Researcher: The target is a DUF2922 domain-containing protein from Selenomonas. The site spans helix and strand, mixing arginines, lysines and glutamates with aromatic rings, so an antibody Fv faces charged and greasy surfaces side by side.

The target sequence is: MMKVYLIIIFWLANNRTMTISIPCPREDLTRREVEAAAYKMMKNKVLLSENGVPATGYKHAFLRTIDETLLP

The starting Fv is: VH: QVQLVQSGAEVKKPGASVKLSCKASGYDFTDFYLHWVRQAPGQSLEWLGWIDPKSGETQYSQKFQDRVTITRDTSARTSYMELSSLRSGDTAVYFCARLAGGFTQSPLAYWGKGTLVTVSS VL: DIQMTQSPDSLAVSLGERATINCKSSQSLYDSLWEDNFLAWYQQKPGQPPKVLIYWANKRASGVPDRFSASGSGTDFTLTISSLQAADVAVYYCHQFLQYPLTFGQGTKVEIK

The two are predicted to dock like this:
């Protein structure tokens, strides 16, 4: 079974990172659209780590494809 | 902290080439684009191009596209800018600069001290 | 290409008085996808590289004093120094980062009257 995720990585205040995983992204997403979405998340201050540490910056984003096949 | 250390001043004759370096420290070199920008004496800033150190992908100002080459060596954490077919109008301070953050559309926040290139007969 | 035009080219202001610098772009710097303006302000002193003062038209960079403020949207932008100090003598540039080639205003030299 093949699943595709948009992975967005943000910096935290102490040089750590946090990850947002978005399933089933549009096939025609552009870097500009992803960065705009990340910028708006940062601007609206909606990104906190599980420990309540706020995101301080955008690092990068990529597509992750997971293909799992049962062994015969 | 973030530092961009640039190579020393150069004096060149018209028609020659110059290759300048910009060594980065204080951050993961491949996480941020580097830009090259020049400033002629008494003039404004002029963008030359950028490089993605991760992929090596570049984009150049159309004005300089035929004469500028930007490269990097990831193990040395260094970007290079080469300008060929030099003319007196290329006399300027050449800066490397890093973006403020990981957004590829963001302002240039960290600047090297610049390298003076003088082109004279 | 987006042309950036500043006014005035130079400005002499008495210590403690307000300095105002205007910047006009040949195209709108507002992007509806990002919902913001792709404009920055830089300060440059002799023999030094530029220093960013303002991001996104109106957001002060870290460590920049409160006397620096900026406003504007679309094609018209303003940098204000509310009470000029000796350390503020410099050339100021507006800069668009919406599209390549990246472009800068011609600069405004600020001096003490």
């Amino acid at each position: 079974m093949m699943k595709v995720y948009l992975i967005i990585i943000f910096w935290l205040a102490n040089n750590r990172t946090m990850t947002i995983s978005i399933p089933c992204p549009r096939e025609d997403l552009t870097r500009r659209e992803v960065e705009a979405a990340a910028y708006k998340m940062m601007k609206n201050k909606v990104l906190l780590s599980e420990n309540g540490v706020p995101a301080t910056g955008y690092k990068h984003a990529f597509l992750r494809t997971i293909d799992e096949t049962l062994l015969p | 902290q973030v530092q961009l250390v640039q190579s020393g001043a150069e004096v060149k004759k018209p028609g020659a080439s110059v290759k300048l370096s910009c060594k980065a420290s204080g951050y993961d070199f491949t996480d941020f684009y580097l830009h090259w920008v020049r400033q002629a004496p008494g003039q404004s800033l002029e963008w030359l191009g950028w490089i993605d150190p991760k992929s090596g992908e570049t984009q150049y100002s159309q004005k300089f596209q035929d004469r500028v080459t930007i490269t990097r060596d990831t193990s040395a954490r260094t970007s290079y800018m080469e300008l060929s077919s030099l003319r007196s109008g290329d006399t300027a301070v050449y800066f490397c600069a890093r973006l403020a953050g990981g957004f590829t559309q963001s302002p240039l926040a960290y600047w090297g001290k610049g390298t003076l290139v003088t082109v004279s007969s | 290409d987006i042309q950036m035009t500043q006014s005035p080219d130079s400005l002499a202001v008495s210590l403690g008085e307000r300095a105002t610098i205007n910047c006009k772009s040949s195209q709108s710097l507002y992007d509806s996808l990002w919902e913001d303006n792709f404009l920055a302000w830089y300060q440059q002193k002799p023999g030094q590289p530029p220093k960013v003062l303002i991001y996104w038209a109106n957001k002060r960079a870290s460590g920049v004093p409160d006397r620096f403020s900026a406003s504007g949207s679309g094609t018209d932008f303003t940098l204000t120094i509310s009470s000029l100090q000796a350390a503020d003598v410099a050339v100021y540039y507006c800069h668009q980062f919406l599209q390549y080639p990246l472009t800068f205003g011609q600069g405004t030299k600020v001096e003490i009257k």

How do they meet?

Modeller: All structures and binding outcomes here are computed, not measured. Numbering runs sequentially along each chain. In CDR-H3, heavy Phe103 lies against target Glu35, Ala38, Tyr39 and Tyr58, while light CDR-L1 follows the target helix from Arg32 to Lys43. This starting design is the current lead.

Researcher: Light Asp31 forms a salt bridge with target Arg32. What does light D31L do?

Modeller: The modelled interaction gets much weaker, and the variant cannot be placed reliably on the target. Leucine is similar in size but uncharged, so losing the salt bridge is the likely cause.

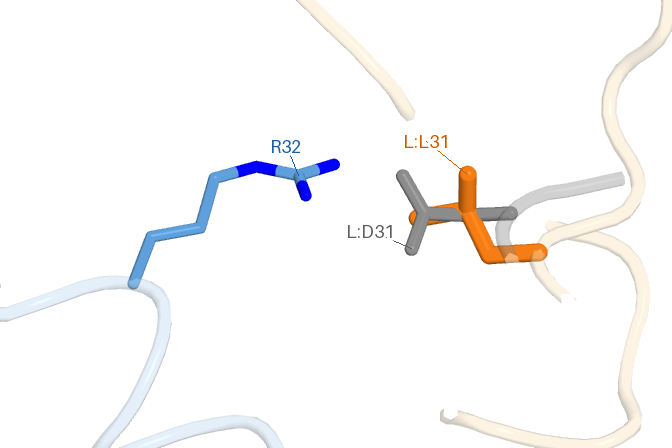
Light D31L is overlaid on the earlier pose near target Arg32, with the old side chain gray, the new one orange and the target blue. Here and below, any dashes link polar atoms that lie close in one sampled model; a bond that most other predictions lack is treated as absent in the text.

Researcher: What about light D31R at that salt bridge, with heavy G102R, where the glycine shares a backbone hydrogen bond with target Tyr58?

Modeller: Predicted binding is greatly reduced, and no dependable pose emerges. Light Arg31 would probably repel target Arg32, and heavy Arg102 may crowd the strand, but their effects cannot be separated.

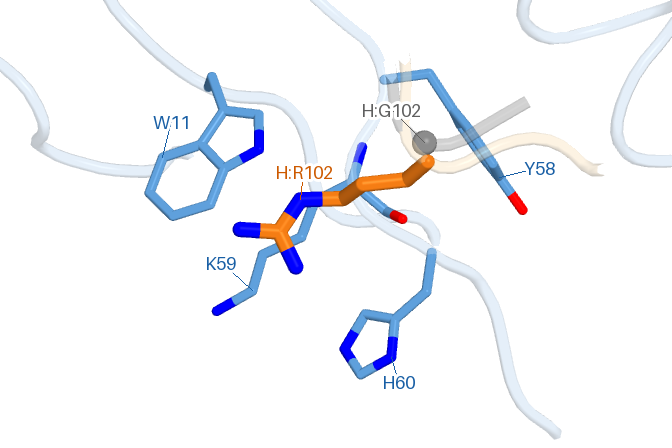
Heavy G102R is laid onto the earlier pose beside target Trp11, Tyr58, Lys59 and His60.

Researcher: Take heavy G101L with light D31K and D36T. Heavy Gly101 grazes target Tyr58, and light Asp31 pairs with target Arg32. Light Asp36 rests against and hydrogen-bonds to target Tyr39, and pairs with target Lys43.

Modeller: This variant is predicted to bind far worse, with no trustworthy placement. Removing light Asp31 is common to all the variants so far and may be enough to explain it. The starting design remains the current lead.

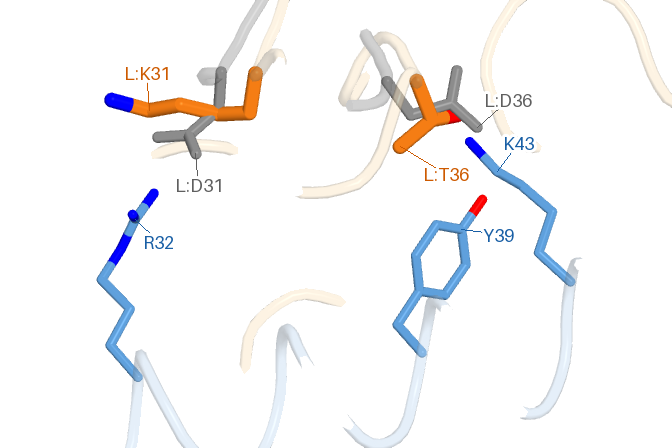
Light D36T and D31K are superimposed on the earlier pose with target Arg32, Tyr39 and Lys43.

Researcher: And heavy E57D with heavy G101D? The old residues only brush target Arg31 and Tyr58, respectively.

Modeller: Predicted binding is improved, and both substitutions enter the current lead. Heavy Asp57 has no lasting target contact, and heavy Asp101 still only brushes target Tyr58, so the contacts do not explain the gain. Extra negative charge may suit the site's basic residues.

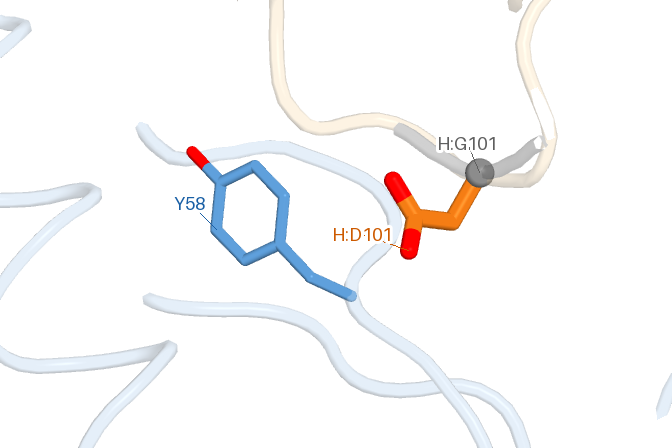
Heavy G101D is shown beside target Tyr58.

Researcher: Light Trp34 covers target Glu35, Ala36 and Tyr39, and light Phe38 just reaches target Arg32. How do light W34E and F38D fare?

Modeller: They are expected to hurt badly, and the pose becomes uncertain. Replacing both rings with acids probably removes packing surface and puts a negative charge beside target Glu35.

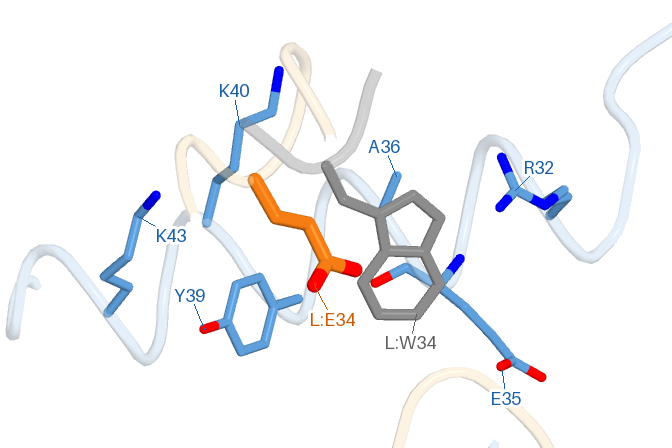
Light W34E is overlaid on the earlier pose near target Glu35, Ala36 and Tyr39.

Researcher: Heavy Leu99 makes no consistent contact with the target. What happens with heavy L99G?

Modeller: The modelled interaction gets stronger, so this substitution is carried forward. The glycine makes no consistent contact either, but heavy Asp31 gains packing and a salt bridge with target Lys59, and heavy Phe103 reaches target Met42. Heavy Thr104 loses its packing against target Glu35. Glycine may let CDR-H3 settle differently, with consequences across the interface.

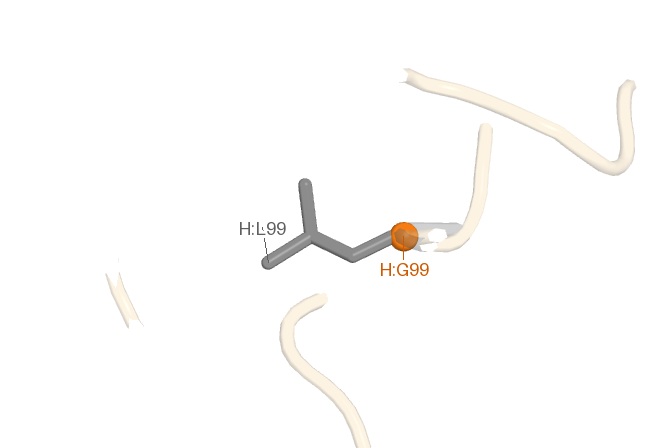
Heavy L99G is shown with no target residue near enough to draw.

Researcher: What does light W34R do alone, replacing the ring that lies over target Glu35, Ala36 and Tyr39?

Modeller: It is predicted to impair binding. Arginine touches the same residues and adds a salt bridge to target Glu35, while light Leu33 gains contact with target Arg32. However, hydrogen bonds disappear between heavy Gln105 and target Arg32, and between the light Leu33 backbone and target Lys40. A new charge pair apparently cannot make up for a broad, rigid ring.

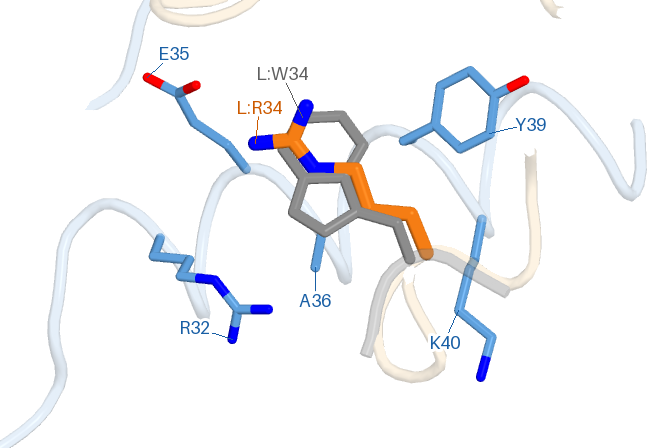
Light W34R is shown among target Arg32, Glu35, Ala36, Tyr39 and Lys40.

Researcher: Consider heavy F32K, G102A and F103T. In the current lead, heavy Phe32 touches target Trp11, heavy Gly102 bonds to the backbone of target Tyr58, and heavy Phe103 nestles among target Glu35, Ala38, Tyr39, Met42 and Tyr58.

Modeller: Predicted binding is sharply reduced. Heavy Thr103 retains only target Glu35 and Tyr58, and heavy Lys32 hardly reaches target Trp11. Heavy Ala102 keeps the backbone bond and adds packing, but the links from heavy Asp31 to target Lys59 and heavy Tyr33 to target Arg31 go. Lost aromatic packing is a plausible cause, though neither ring's contribution is isolated.

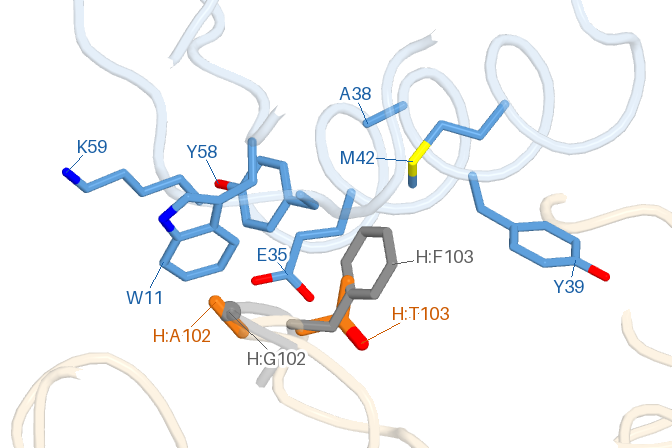
Heavy F103T and G102A are shown with target residues including Glu35, Ala38, Tyr39, Met42 and Tyr58.

Researcher: What about light W34I and D36F? The tryptophan spans target Glu35, Ala36 and Tyr39, and the aspartate bonds to target Tyr39 and Lys43.

Modeller: That pair is predicted to bind much worse. Light Ile34 misses target Glu35, and light Phe36 touches target Tyr39 and Lys43 without the hydrogen bond or salt bridge. Heavy Phe103 also loses target Met42. New contacts to target Tyr39 from heavy Gln105 and light Phe38 seem insufficient to compensate.

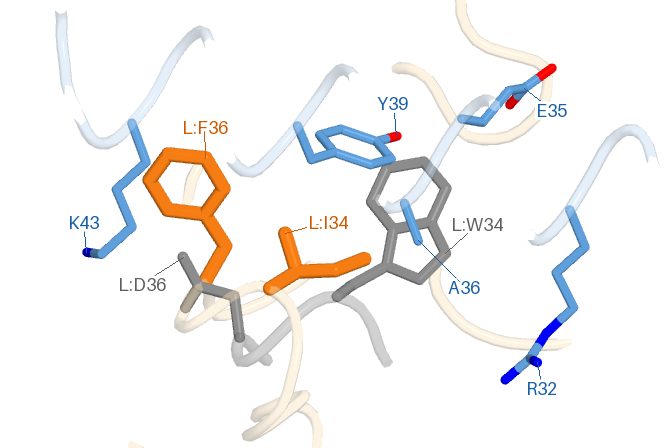
Light W34I and D36F appear beside target Glu35, Ala36, Tyr39 and Lys43.

Researcher: Suppose that aspartate changes through light D36T, together with light F38I, where the ring skims target Arg32.

Modeller: Predicted binding is essentially unchanged, and the current lead stays. Light Thr36 leans on target Tyr39 without either polar bond, and light Ile38 makes no regular contact. Light Leu33 shifts from target Glu33 and Ala36 to Arg32, which loses its bond to heavy Gln105. The polar bonds of light Asp36 therefore look dispensable, at least in this combination.

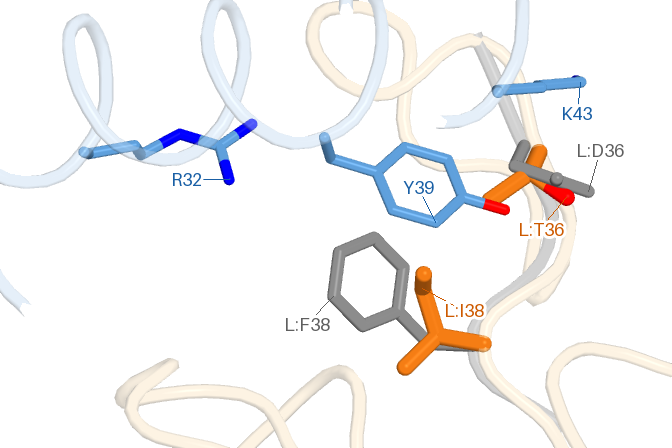
Light D36T and F38I are shown with target Arg32, Tyr39 and Lys43.

Researcher: And heavy G102A, at the backbone bond to target Tyr58, with light W34Y, over target Glu35, Ala36 and Tyr39?

Modeller: The modelled interaction stays about as strong, and neither substitution is kept. Tyrosine preserves the tryptophan's contacts and adds target Arg32, suggesting that another aromatic ring can serve. Heavy Ala102 rests against target Tyr58 and Lys59, here without the backbone bond. Heavy Phe103 and light Leu33 lose some packing, so gains and losses may cancel.

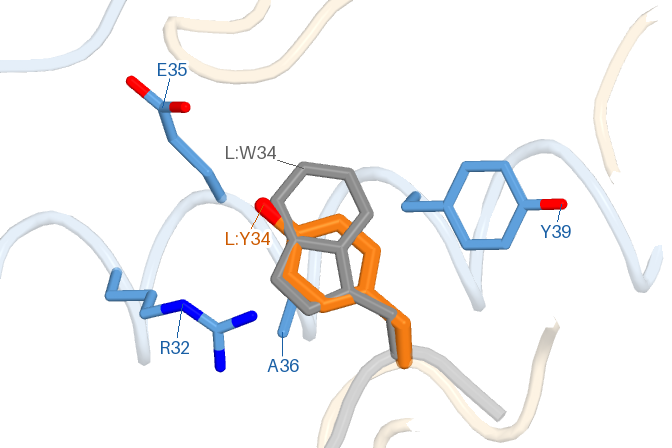
Light W34Y is shown against target Arg32, Glu35, Ala36 and Tyr39.

Researcher: How about heavy D31S with light L33I and W56F? Heavy Asp31 touches target Trp11 and pairs with target Lys59. Light Leu33 contacts target Glu33, Ala36 and, through its backbone, Lys40. Light Trp56 meets target Tyr39.

Modeller: The combination is expected to hurt. Heavy Ser31 keeps the packing but loses the salt bridge, light Ile33 loses target Glu33, and light Phe56 still meets target Tyr39. Heavy Asp101 gains some packing, but light Lys59 comes close to target Lys43. Poorer charge pairing may contribute.

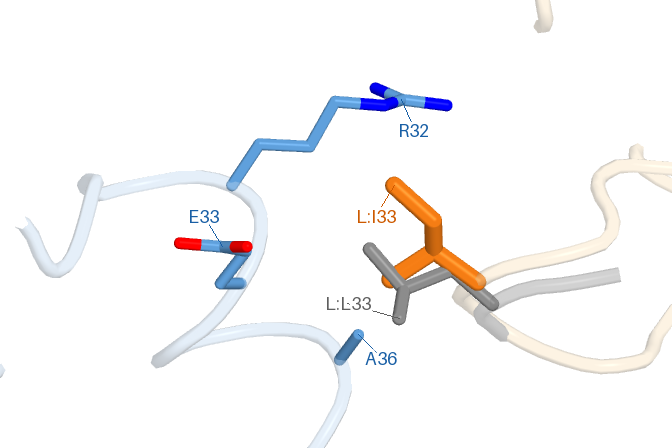
Light L33I appears with target Arg32, Glu33 and Ala36.

Researcher: Take heavy F32M, heavy F103R and light D36R. These replace the ring on target Trp11, the ring between the target helix and Tyr58, and the acid bonded to target Tyr39 and Lys43.

Modeller: The modelled interaction gets far weaker, leaving no credible pose. Heavy Arg103 would bring charge into a largely hydrophobic pocket, and light Arg36 could repel target Lys43. Either or both may be responsible.

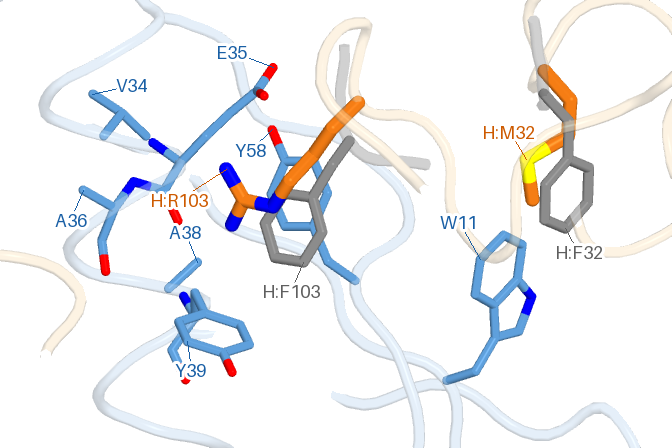
Heavy F103R and F32M are laid onto the earlier pose near target Trp11, Ala38, Tyr39 and Tyr58.

Researcher: What follows from heavy D31L and light F38L? The aspartate contacts target Trp11 and Lys59, and the phenylalanine grazes target Arg32.

Modeller: Predicted binding is reduced. Heavy Leu31 touches target Lys59 and His60 without a salt bridge, and light Leu38 has no persistent contact. Heavy Phe32 loses target Trp11 and heavy Tyr33 loses target Arg31, although heavy Asp101 gains a bond to the target Tyr58 backbone. Both variants lacking heavy Asp31 hint that its charge matters, but neither changes it alone.

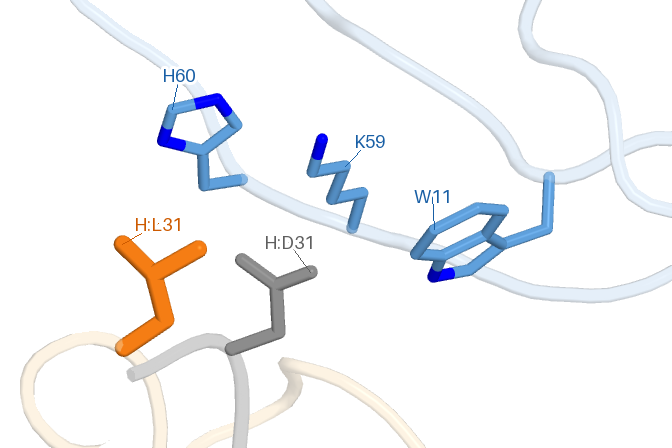
Heavy D31L is shown near target Trp11, Lys59 and His60.

Researcher: What of heavy K54R and Q105A with light L98T? Heavy Lys54 now only brushes target His60. Heavy Gln105 hydrogen-bonds to target Arg32, which light Leu98 just reaches.

Modeller: The variant is predicted to bind about equally well and is not carried forward. Heavy Arg54 lies against target His60, heavy Ala105 merely skims target Glu35, and light Thr98 has no stable contact. The glutamine's bond is perhaps minor, or the arginine offsets its loss.

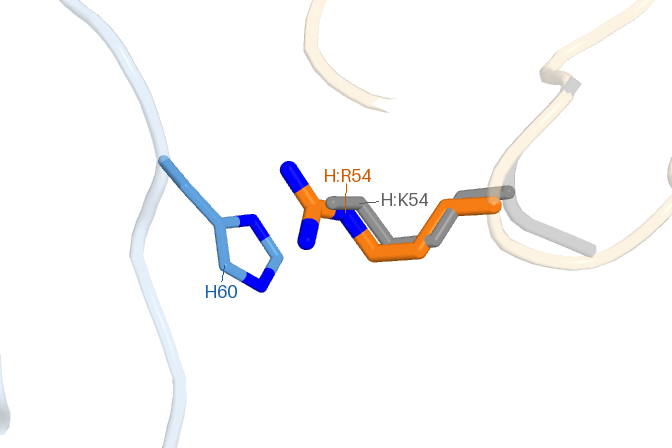
Heavy K54R is shown beside target His60.

Researcher: Light Lys59 has a glancing contact with target Tyr39. What does light K59M do?

Modeller: Predicted binding is about the same, so the current lead stands. Methionine makes the same marginal contact, suggesting that charge matters little here.

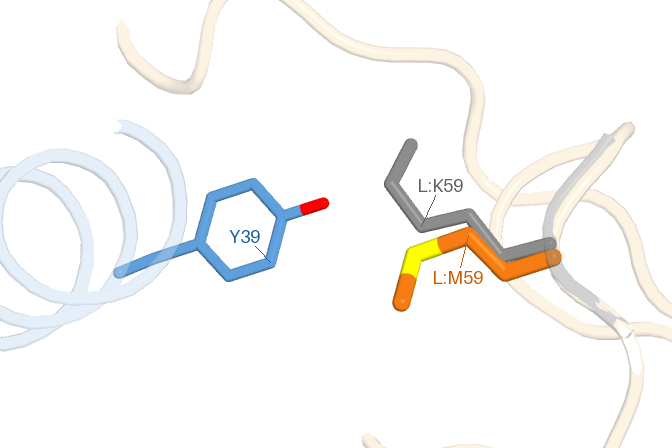
Light K59M appears next to target Tyr39.

Researcher: And heavy G102F with light D31E, at the backbone bond to target Tyr58 and the salt bridge to target Arg32?

Modeller: Together they are predicted to impair binding severely. Heavy Phe102 lies against target Tyr58, Lys59 and His60 but lacks the backbone bond, and heavy Phe103 loses target Ala38. Light Glu31 scarcely meets target Arg32. The bulky ring may displace the loop, and the longer acid may fit poorly despite keeping its charge.

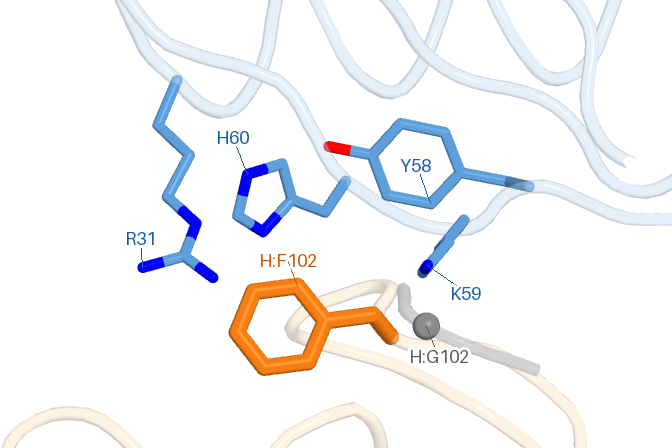
Heavy G102F is shown with target Arg31, Tyr58, Lys59 and His60.

Researcher: What about heavy P107V with light A57D and L102W? None of the old residues contacts the target consistently.

Modeller: They are predicted to improve binding, and all three join the current lead. The new residues make no lasting target contact either, so the contacts offer no explanation. Changes in loop shape or heavy–light packing are possible, and no single substitution can take the credit.

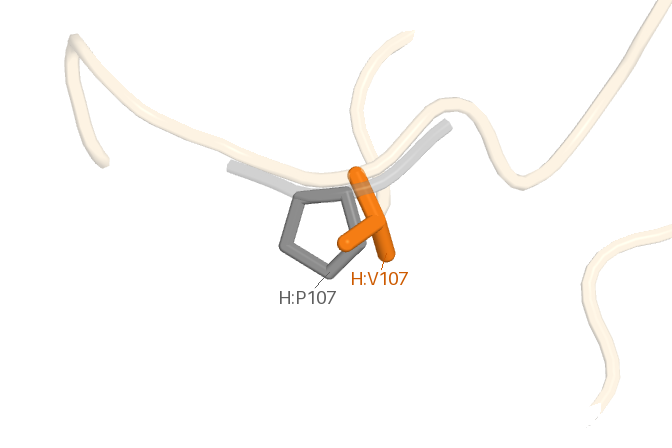
Heavy P107V is shown without target residues, none being close enough to draw.

Researcher: Which design comes out best overall?

Modeller: The one carrying heavy E57D, L99G, G101D and P107V with light A57D and L102W. It is predicted to bind far better than the start, and its interface is modelled with confidence.

Its sequence is: VH: QVQLVQSGAEVKKPGASVKLSCKASGYDFTDFYLHWVRQAPGQSLEWLGWIDPKSGDTQYSQKFQDRVTITRDTSARTSYMELSSLRSGDTAVYFCARGADGFTQSVLAYWGKGTLVTVSS VL: DIQMTQSPDSLAVSLGERATINCKSSQSLYDSLWEDNFLAWYQQKPGQPPKVLIYWDNKRASGVPDRFSASGSGTDFTLTISSLQAADVAVYYCHQFLQYPWTFGQGTKVEIK

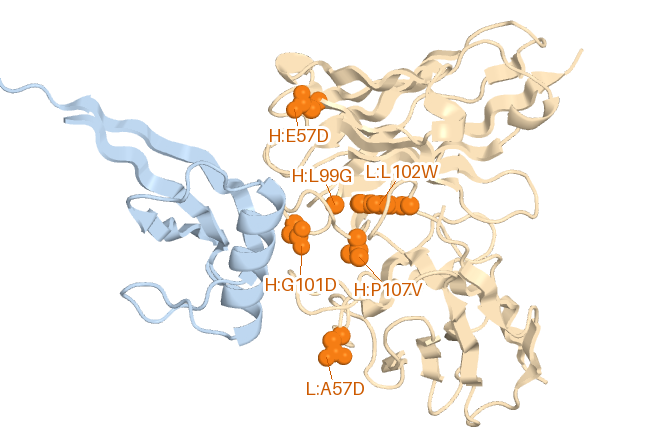
The whole final complex shows the target in pale blue and the binder in pale orange, with side chains that differ from the start as orange spheres.

Researcher: What does this target want from a binder?

Modeller: The predictions favor aromatic packing flanked by well-placed acids. Heavy Phe103 fills the space between the target helix and Tyr58. Light position 34 suits a ring over target Glu35, Ala36 and Tyr39, either tryptophan or possibly tyrosine. Heavy Phe32 and light Trp56 add packing against target Trp11 and Tyr39, respectively.

Among the acids, the clearest preference is light Asp31 facing target Arg32, with less direct support for heavy Asp31 facing target Lys59. Heavy position 102 appears to need a small residue beside the target strand. Light Asp36, light Lys59 and heavy Gln105 look more tolerant.

The predictions argue against removing light Asp31, trading the central rings for small or charged side chains, or adding bulk at heavy position 102. They favor keeping that core and varying loop positions with little direct target contact, where all the predicted gains arise.